# Editing a nanobody against a subtilisin-like protease fibronectin type-III domain

Target sequence: MAIPSWENLSSNQGPSSFSFNRTVTNVGDANSSYEVEVVEPKRVSVMVKPITLEFTEMNQKKSYQVVFSKEGVGSLEFSEGHIKWYSGSKYEVRSPIAVIFKS

Starting nanobody sequence: QVQLVESGGGLVQAEGSLRLSCLVSGDISNYQYIGWYRQAPGKQREFVARIYSRGRTKYADSVRGRFTISKDNSKKTLYLQMGSLQPEDTAVYYCRLQANSVYWGQGTQVTVSS

The target was a subtilisin-like protease fibronectin type-III domain-containing protein from a flowering plant (Magnoliopsida), possibly represented here by a single domain. The site lay mainly along two strands, Glu35 to Val39 and Val44 to Lys49, with Lys84 and Tyr86 on a further strand and Glu40, Pro50, Ile51 and Glu71 in loops. It offered acidic side chains, nonpolar patches and accessible backbone groups.

All structures and binding outcomes described here came from computation, not experiment. Residues are numbered sequentially along each chain, without an antibody numbering scheme. In each round, a script edited the nanobody's parent sequence, the best design so far, and the variant was compared with that parent.

## Round 1: Gln98→Trp

Gln98, in the nanobody's CDR3, lay against the target's Met47. Replacing it with tryptophan left predicted affinity essentially unchanged, and the parent sequence was retained.

Trp98 kept the Met47 contact and added a hydrogen bond to the backbone of the target's Val48, while the nanobody shifted position. An extra hydrogen bond did not by itself make a better design.

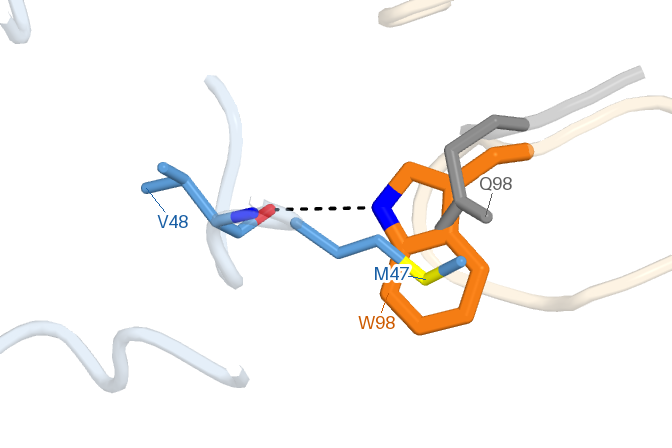
Gln98→Trp near the target's Met47 and Val48, with the old side chain in gray, the new one in orange and target residues in blue. Throughout, dashed lines are the polar contacts of just the one model drawn; the text follows the consensus of the predictions, so the two can differ.

## Round 2: Arg50→Asn

In CDR2, Arg50 formed salt bridges with two target residues, Glu40 and Glu71. The asparagine variant was a poorer predicted binder and was discarded.

The complex could no longer be modelled with confidence. Asparagine is short and neutral, so it probably could neither span the two carboxylates nor offset their charge.

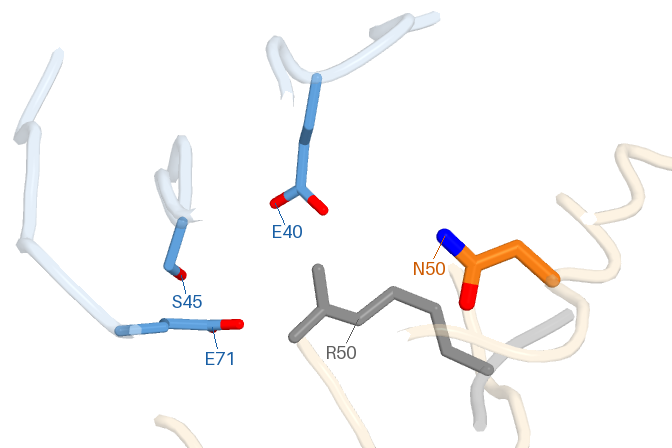
Arg50→Asn with the target's Glu40, Ser45 and Glu71.

## Round 3: Gln32→Ser

Gln32, in CDR1, hydrogen-bonded to the backbone of the target's Val46 and Val48. With serine in its place, predicted affinity decreased, so the edit was dropped.

No reliable binding arrangement emerged. A glutamine amide can donate and accept hydrogen bonds at once, which suits an exposed strand backbone. Serine's hydroxyl probably lacked the reach to do the same.

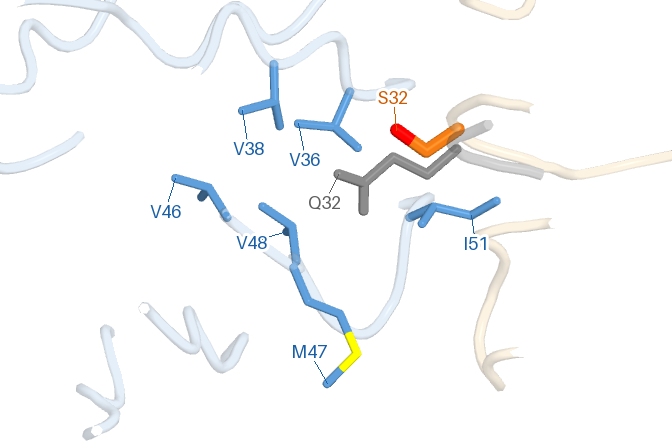
Gln32→Ser among target residues including Val46, Met47 and Val48.

## Round 4: Gln32→Tyr

The same glutamine, with its two backbone partners on the target, was next exchanged for tyrosine. This edit was predicted to destabilize the complex, and Gln32 stayed.

The nanobody's placement was again uncertain. Since both a smaller and a larger hydroxyl-bearing residue had fallen short, the position appeared to depend on the length and bonding geometry of the amide.

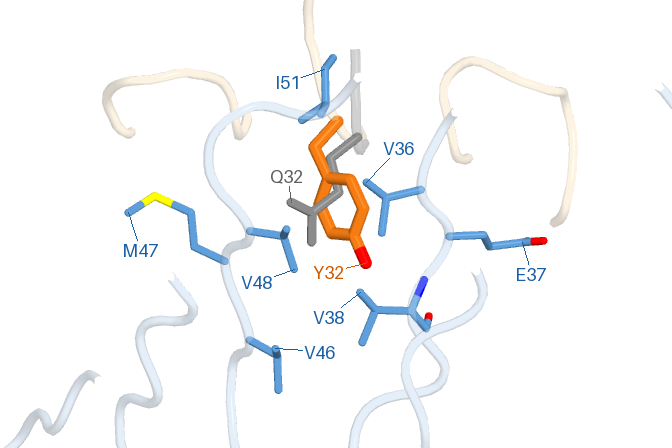
Gln32→Tyr with nearby target residues, including Val36, Val38, Val46 and Val48.

## Round 5: Val102→Asp

Val102, in CDR3, had no persistent contact with the target. Changing it to aspartate gave a better predicted binder, which became the parent sequence.

Asp102 had no lasting target partner either, although the nanobody settled into a different position. The contacts did not explain the gain, and an indirect effect on the loop was only a possibility.

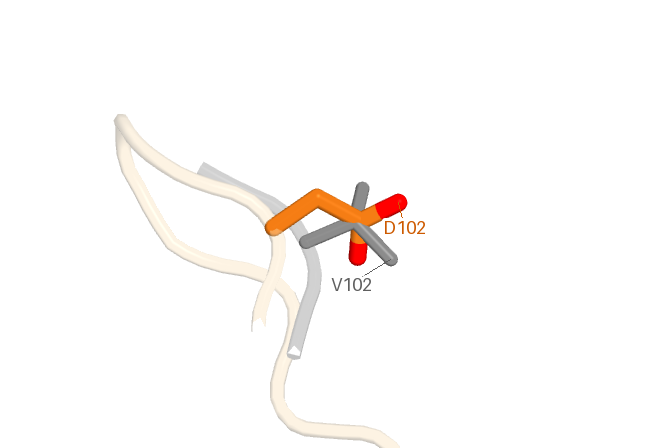
Val102→Asp, with no target residue close enough to be drawn.

## Round 6: Arg50→Pro + Arg96→Tyr

Two arginines were replaced together: Arg50, which bridged the target's Glu40 and Glu71, and Arg96 of CDR3, which only grazed the target's Met47. Predicted affinity decreased sharply, and neither edit was kept.

The model gave no dependable picture of the complex. Two positive charges had been removed from a nanobody facing acidic residues, and proline may also have distorted the local backbone. The loss could not be apportioned between the edits.

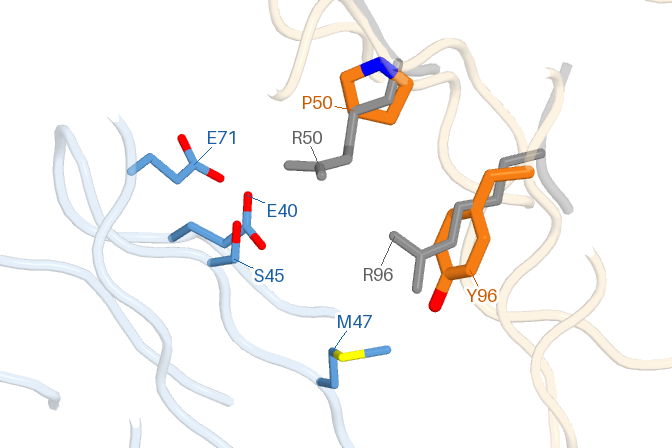
Arg50→Pro + Arg96→Tyr with the target's Glu40, Ser45, Met47 and Glu71.

## Round 7: Lys58→Pro

In this parent, Lys58 of CDR2 made salt bridges with the target's Glu40 and Glu71 and a hydrogen bond to the backbone of its Val44. Proline made the nanobody a poorer predicted binder and was rejected.

The variant could not be placed confidently on the target. Proline has no side-chain group able to replace those polar interactions, and it also restricts the backbone. Either could have contributed.

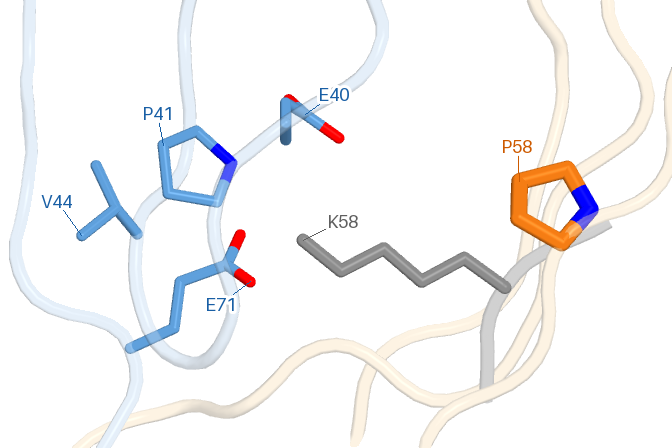
Lys58→Pro with the target's Glu40, Pro41, Val44 and Glu71.

## Round 8: Ala99→Leu

Ala99, in CDR3, brushed the target's Ile51. Enlarging it to leucine was predicted to destabilize the complex, leaving the parent sequence unchanged.

Leu99 found no consistent contact, and the nanobody's neighboring Asn100 lost its hydrogen bond to the Ile51 backbone. The added bulk may have displaced the loop instead of filling space beside the isoleucine.

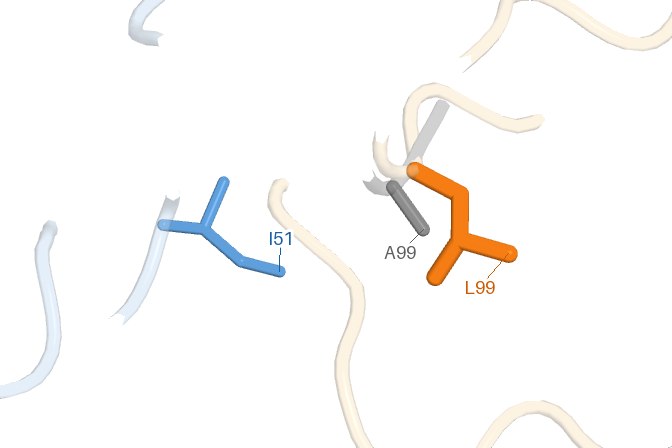
Ala99→Leu beside the target's Ile51.

## Round 9: Arg50→His

Arg50, still paired with the target's Glu40 and Glu71, was changed to histidine. Predicted affinity decreased, and arginine was retained.

The binding geometry was once more unresolved. Histidine is shorter than arginine and mostly uncharged at neutral pH. Together with the asparagine and proline variants, it suggested that these glutamates called for a long, positively charged side chain here.

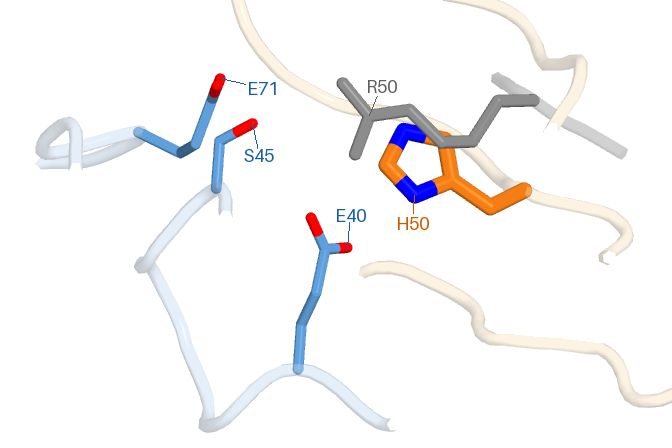
Arg50→His with the target's Glu40, Ser45 and Glu71.

## Round 10: Gln98→Trp

Gln98 still rested on the target's Met47 when tryptophan was tried again, now in the parent carrying Asp102. The edit was predicted to stabilize the complex and was carried forward.

Trp98 packed against the target's Met47 and Val48 and hydrogen-bonded to the Val48 backbone. Elsewhere, the nanobody's Tyr52 gained packing against the target's Glu40, and the backbone of its Asn100 bonded to the target's Lys49.

An indole combines a broad nonpolar face with a hydrogen-bond donor, a good match for this strand. Because the same edit had been neutral in round 1, its value evidently depended on Asp102, perhaps through the accompanying shift in position.

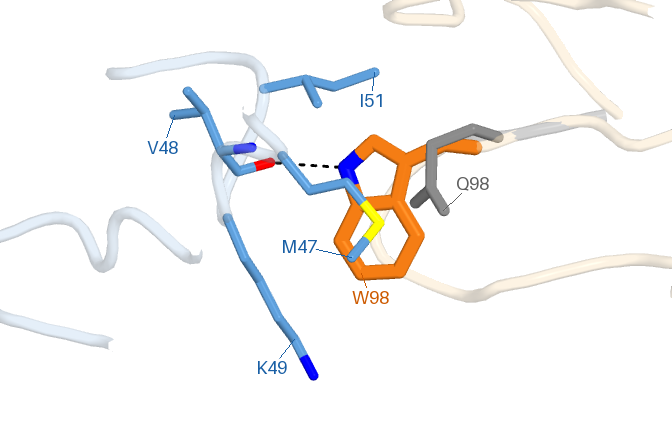
Gln98→Trp with the target's Met47, Val48, Lys49 and Ile51.

## Round 11: Asn30→Arg + Ser53→Trp

Asn30 of CDR1 packed against the target's Ile51, while Ser53 of CDR2 made marginal contact with the target's Val36 and Tyr86. The double variant was a better predicted binder and became the parent sequence.

Arg30 preserved the Ile51 contact and reached the target's Glu35, packing against it and forming a salt bridge. Trp53 only skimmed Tyr86, and the nanobody's Lys58 lost its bond to the target's Val44 backbone. The new charge pair offered a plausible explanation, but neither edit was tested alone, so neither could be credited.

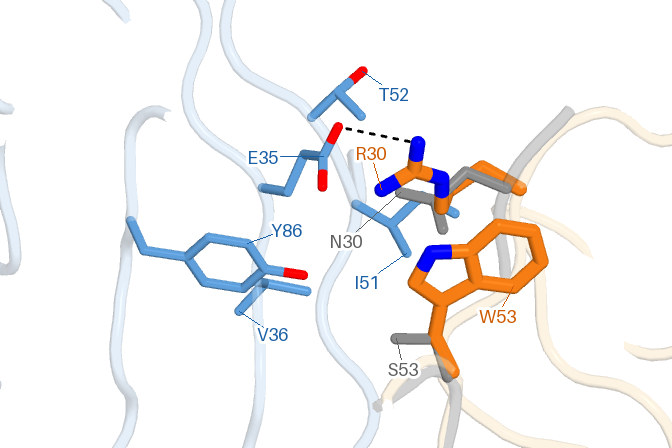
Asn30→Arg + Ser53→Trp with target residues including Glu35, Val36, Ile51 and Tyr86.

## Round 12: Lys58→Phe

By this stage, Lys58 held only its salt bridge with the target's Glu40. Phenylalanine decreased predicted affinity and was not adopted.

Phe58 did not engage the target consistently. The nanobody's Arg50 and Tyr52 gained contacts with the target's Glu40 and Val38, respectively, but its Phe47, Arg56 and Asn100 each lost one. A purely nonpolar ring apparently offered nothing to replace the charge pair.

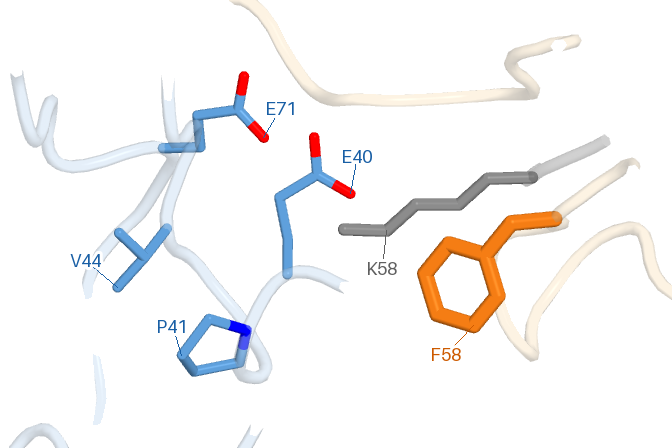
Lys58→Phe with the target's Glu40, Pro41, Val44 and Glu71.

## Round 13: Lys58→Tyr

Lys58, the partner of the target's Glu40, was then replaced with tyrosine. Predicted affinity increased, and Tyr58 entered the parent sequence.

Tyr58 packed against Glu40 and hydrogen-bonded to the backbone of the target's Val38 and Glu40. The nanobody's Gln32, Arg50 and Tyr52 also gained packing against the target's Val36, Ser45 and Glu37, respectively. Tyrosine differs from phenylalanine only by a hydroxyl, so that group probably anchored the ring. Positive charge was not required at this position.

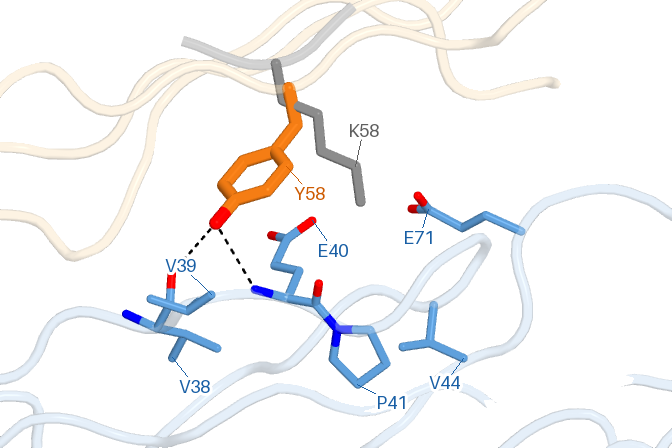
Lys58→Tyr with target residues including Val38, Val39 and Glu40.

## Round 14: Tyr58→Thr

Tyr58, bonded to the target's Val38 and Glu40 backbone, was shortened to threonine. The result was a poorer predicted binder, so tyrosine remained.

Thr58 had no stable contact. The nanobody's Arg56 gained a bond to the Val38 backbone and moved away from the like-charged Lys84 of the target, but its Gln32 and Arg50 lost packing. A hydroxyl alone was evidently insufficient: position 58 seemed to need a polar group at the end of a long side chain.

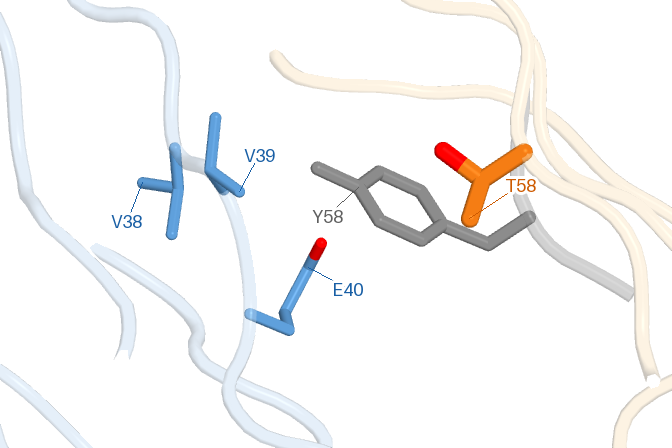
Tyr58→Thr with the target's Val38, Val39 and Glu40.

## Round 15: Arg54→Gly

Arg54, in CDR2, lay against the target's Tyr86. Removing its side chain was predicted to destabilize the complex severely, and the edit was discarded.

Gly54 made no sustained contact, and the nanobody's CDR1 interactions rearranged. Arg30 and Tyr33 gained hydrogen bonds to the target's Tyr86 and Ser45, but Tyr33 left the target's Met47, and Gln32 traded packing on the target's Val36 and Val48 for Val38. Arginine stacks well on aromatic rings and may have braced this side of the interface. Glycine's flexibility could have added to the loss.

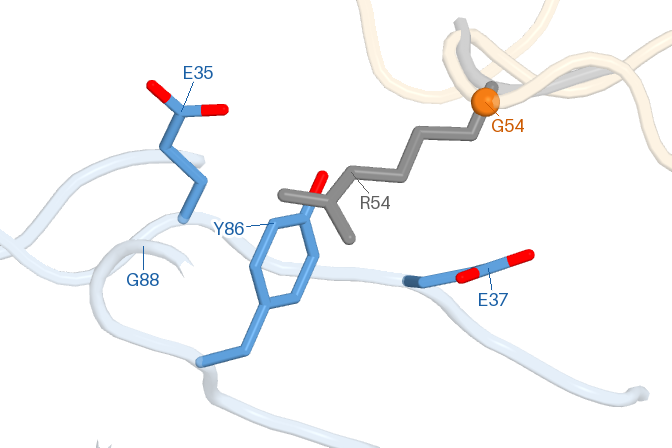
Arg54→Gly with the target's Glu35, Glu37, Tyr86 and Gly88.

## Round 16: Tyr33→Phe

Tyr33, in CDR1, packed against the target's Met47. The phenylalanine variant was a better predicted binder and was kept.

Phe33 maintained that contact. The nanobody's Arg96 gained a salt bridge with the target's Glu71, while its Trp98 lost packing against the target's Lys49. Methionine suits an aromatic face, and the tyrosine hydroxyl had no steady target partner. Removing it may have avoided the cost of burying an unpaired polar group, although the new salt bridge could also have contributed.

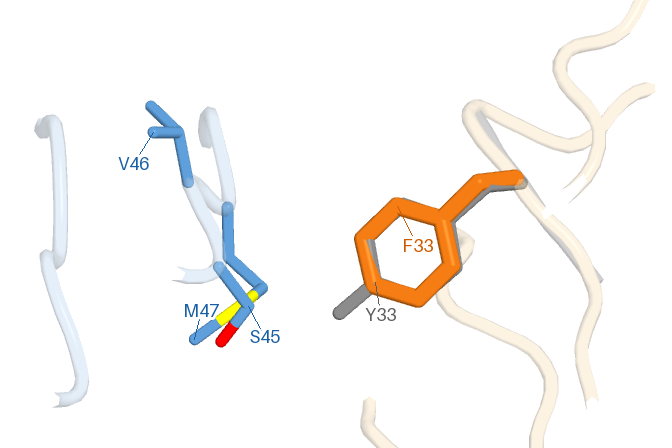
Tyr33→Phe with the target's Ser45, Val46 and Met47.

## The resulting design

The best design overall carried Asn30→Arg + Tyr33→Phe + Ser53→Trp + Lys58→Tyr + Gln98→Trp + Val102→Asp. It was a far better predicted binder than the starting nanobody, and its interface was modelled with confidence.

Final nanobody sequence: QVQLVESGGGLVQAEGSLRLSCLVSGDISRYQFIGWYRQAPGKQREFVARIYWRGRTYYADSVRGRFTISKDNSKKTLYLQMGSLQPEDTAVYYCRLWANSDYWGQGTQVTVSS

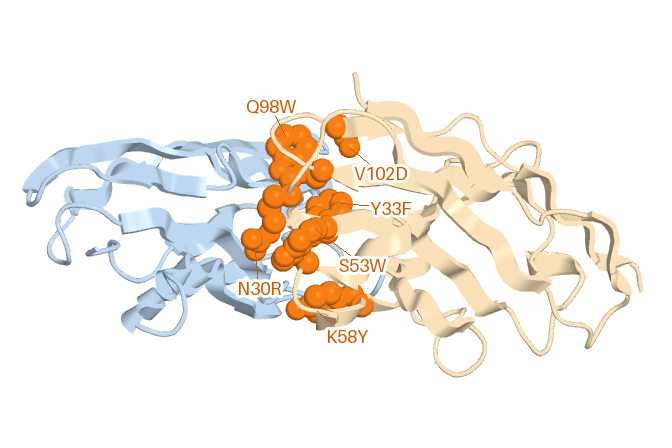
The final complex, with the target in pale blue, the nanobody in pale orange and side chains that differ from the start as orange spheres.

## What the predictions favored for this target

The predictions favored arginines opposite the target's glutamates. The nanobody's Arg50 bridged Glu40 and Glu71, and every variant lacking it fared worse. Its Arg30, Arg56 and Arg96 paired with the target's Glu35, Glu37 and Glu71, respectively, although none was tested alone and Arg56 remained near the target's positive Lys84. The nanobody's Arg54 was favored beside the target's Tyr86.

The target's exposed backbone suited polar groups with the right reach: the nanobody's Gln32 for Val46 and Val48, Tyr58 for Val38 and Glu40, and Asn100 for Ile51. The target's Met47 suited aromatic rings, supplied by Phe33 and Trp98. Tryptophan helped only once the nanobody carried Asp102, itself outside the interface. The nanobody's Tyr52 covered the target's Glu37, Val38 and Glu40, and its framework Tyr37 and Phe47 met the target's Glu71, but these three positions were never varied.

The predictions disfavored short or neutral replacements at nanobody position 50, serine or tyrosine at 32, glycine at 54, leucine at 99, and proline, phenylalanine or threonine at 58. A hydroxyl was favored where it could reach a partner, as in Tyr58, and was better omitted where it had none on the target, as at position 33.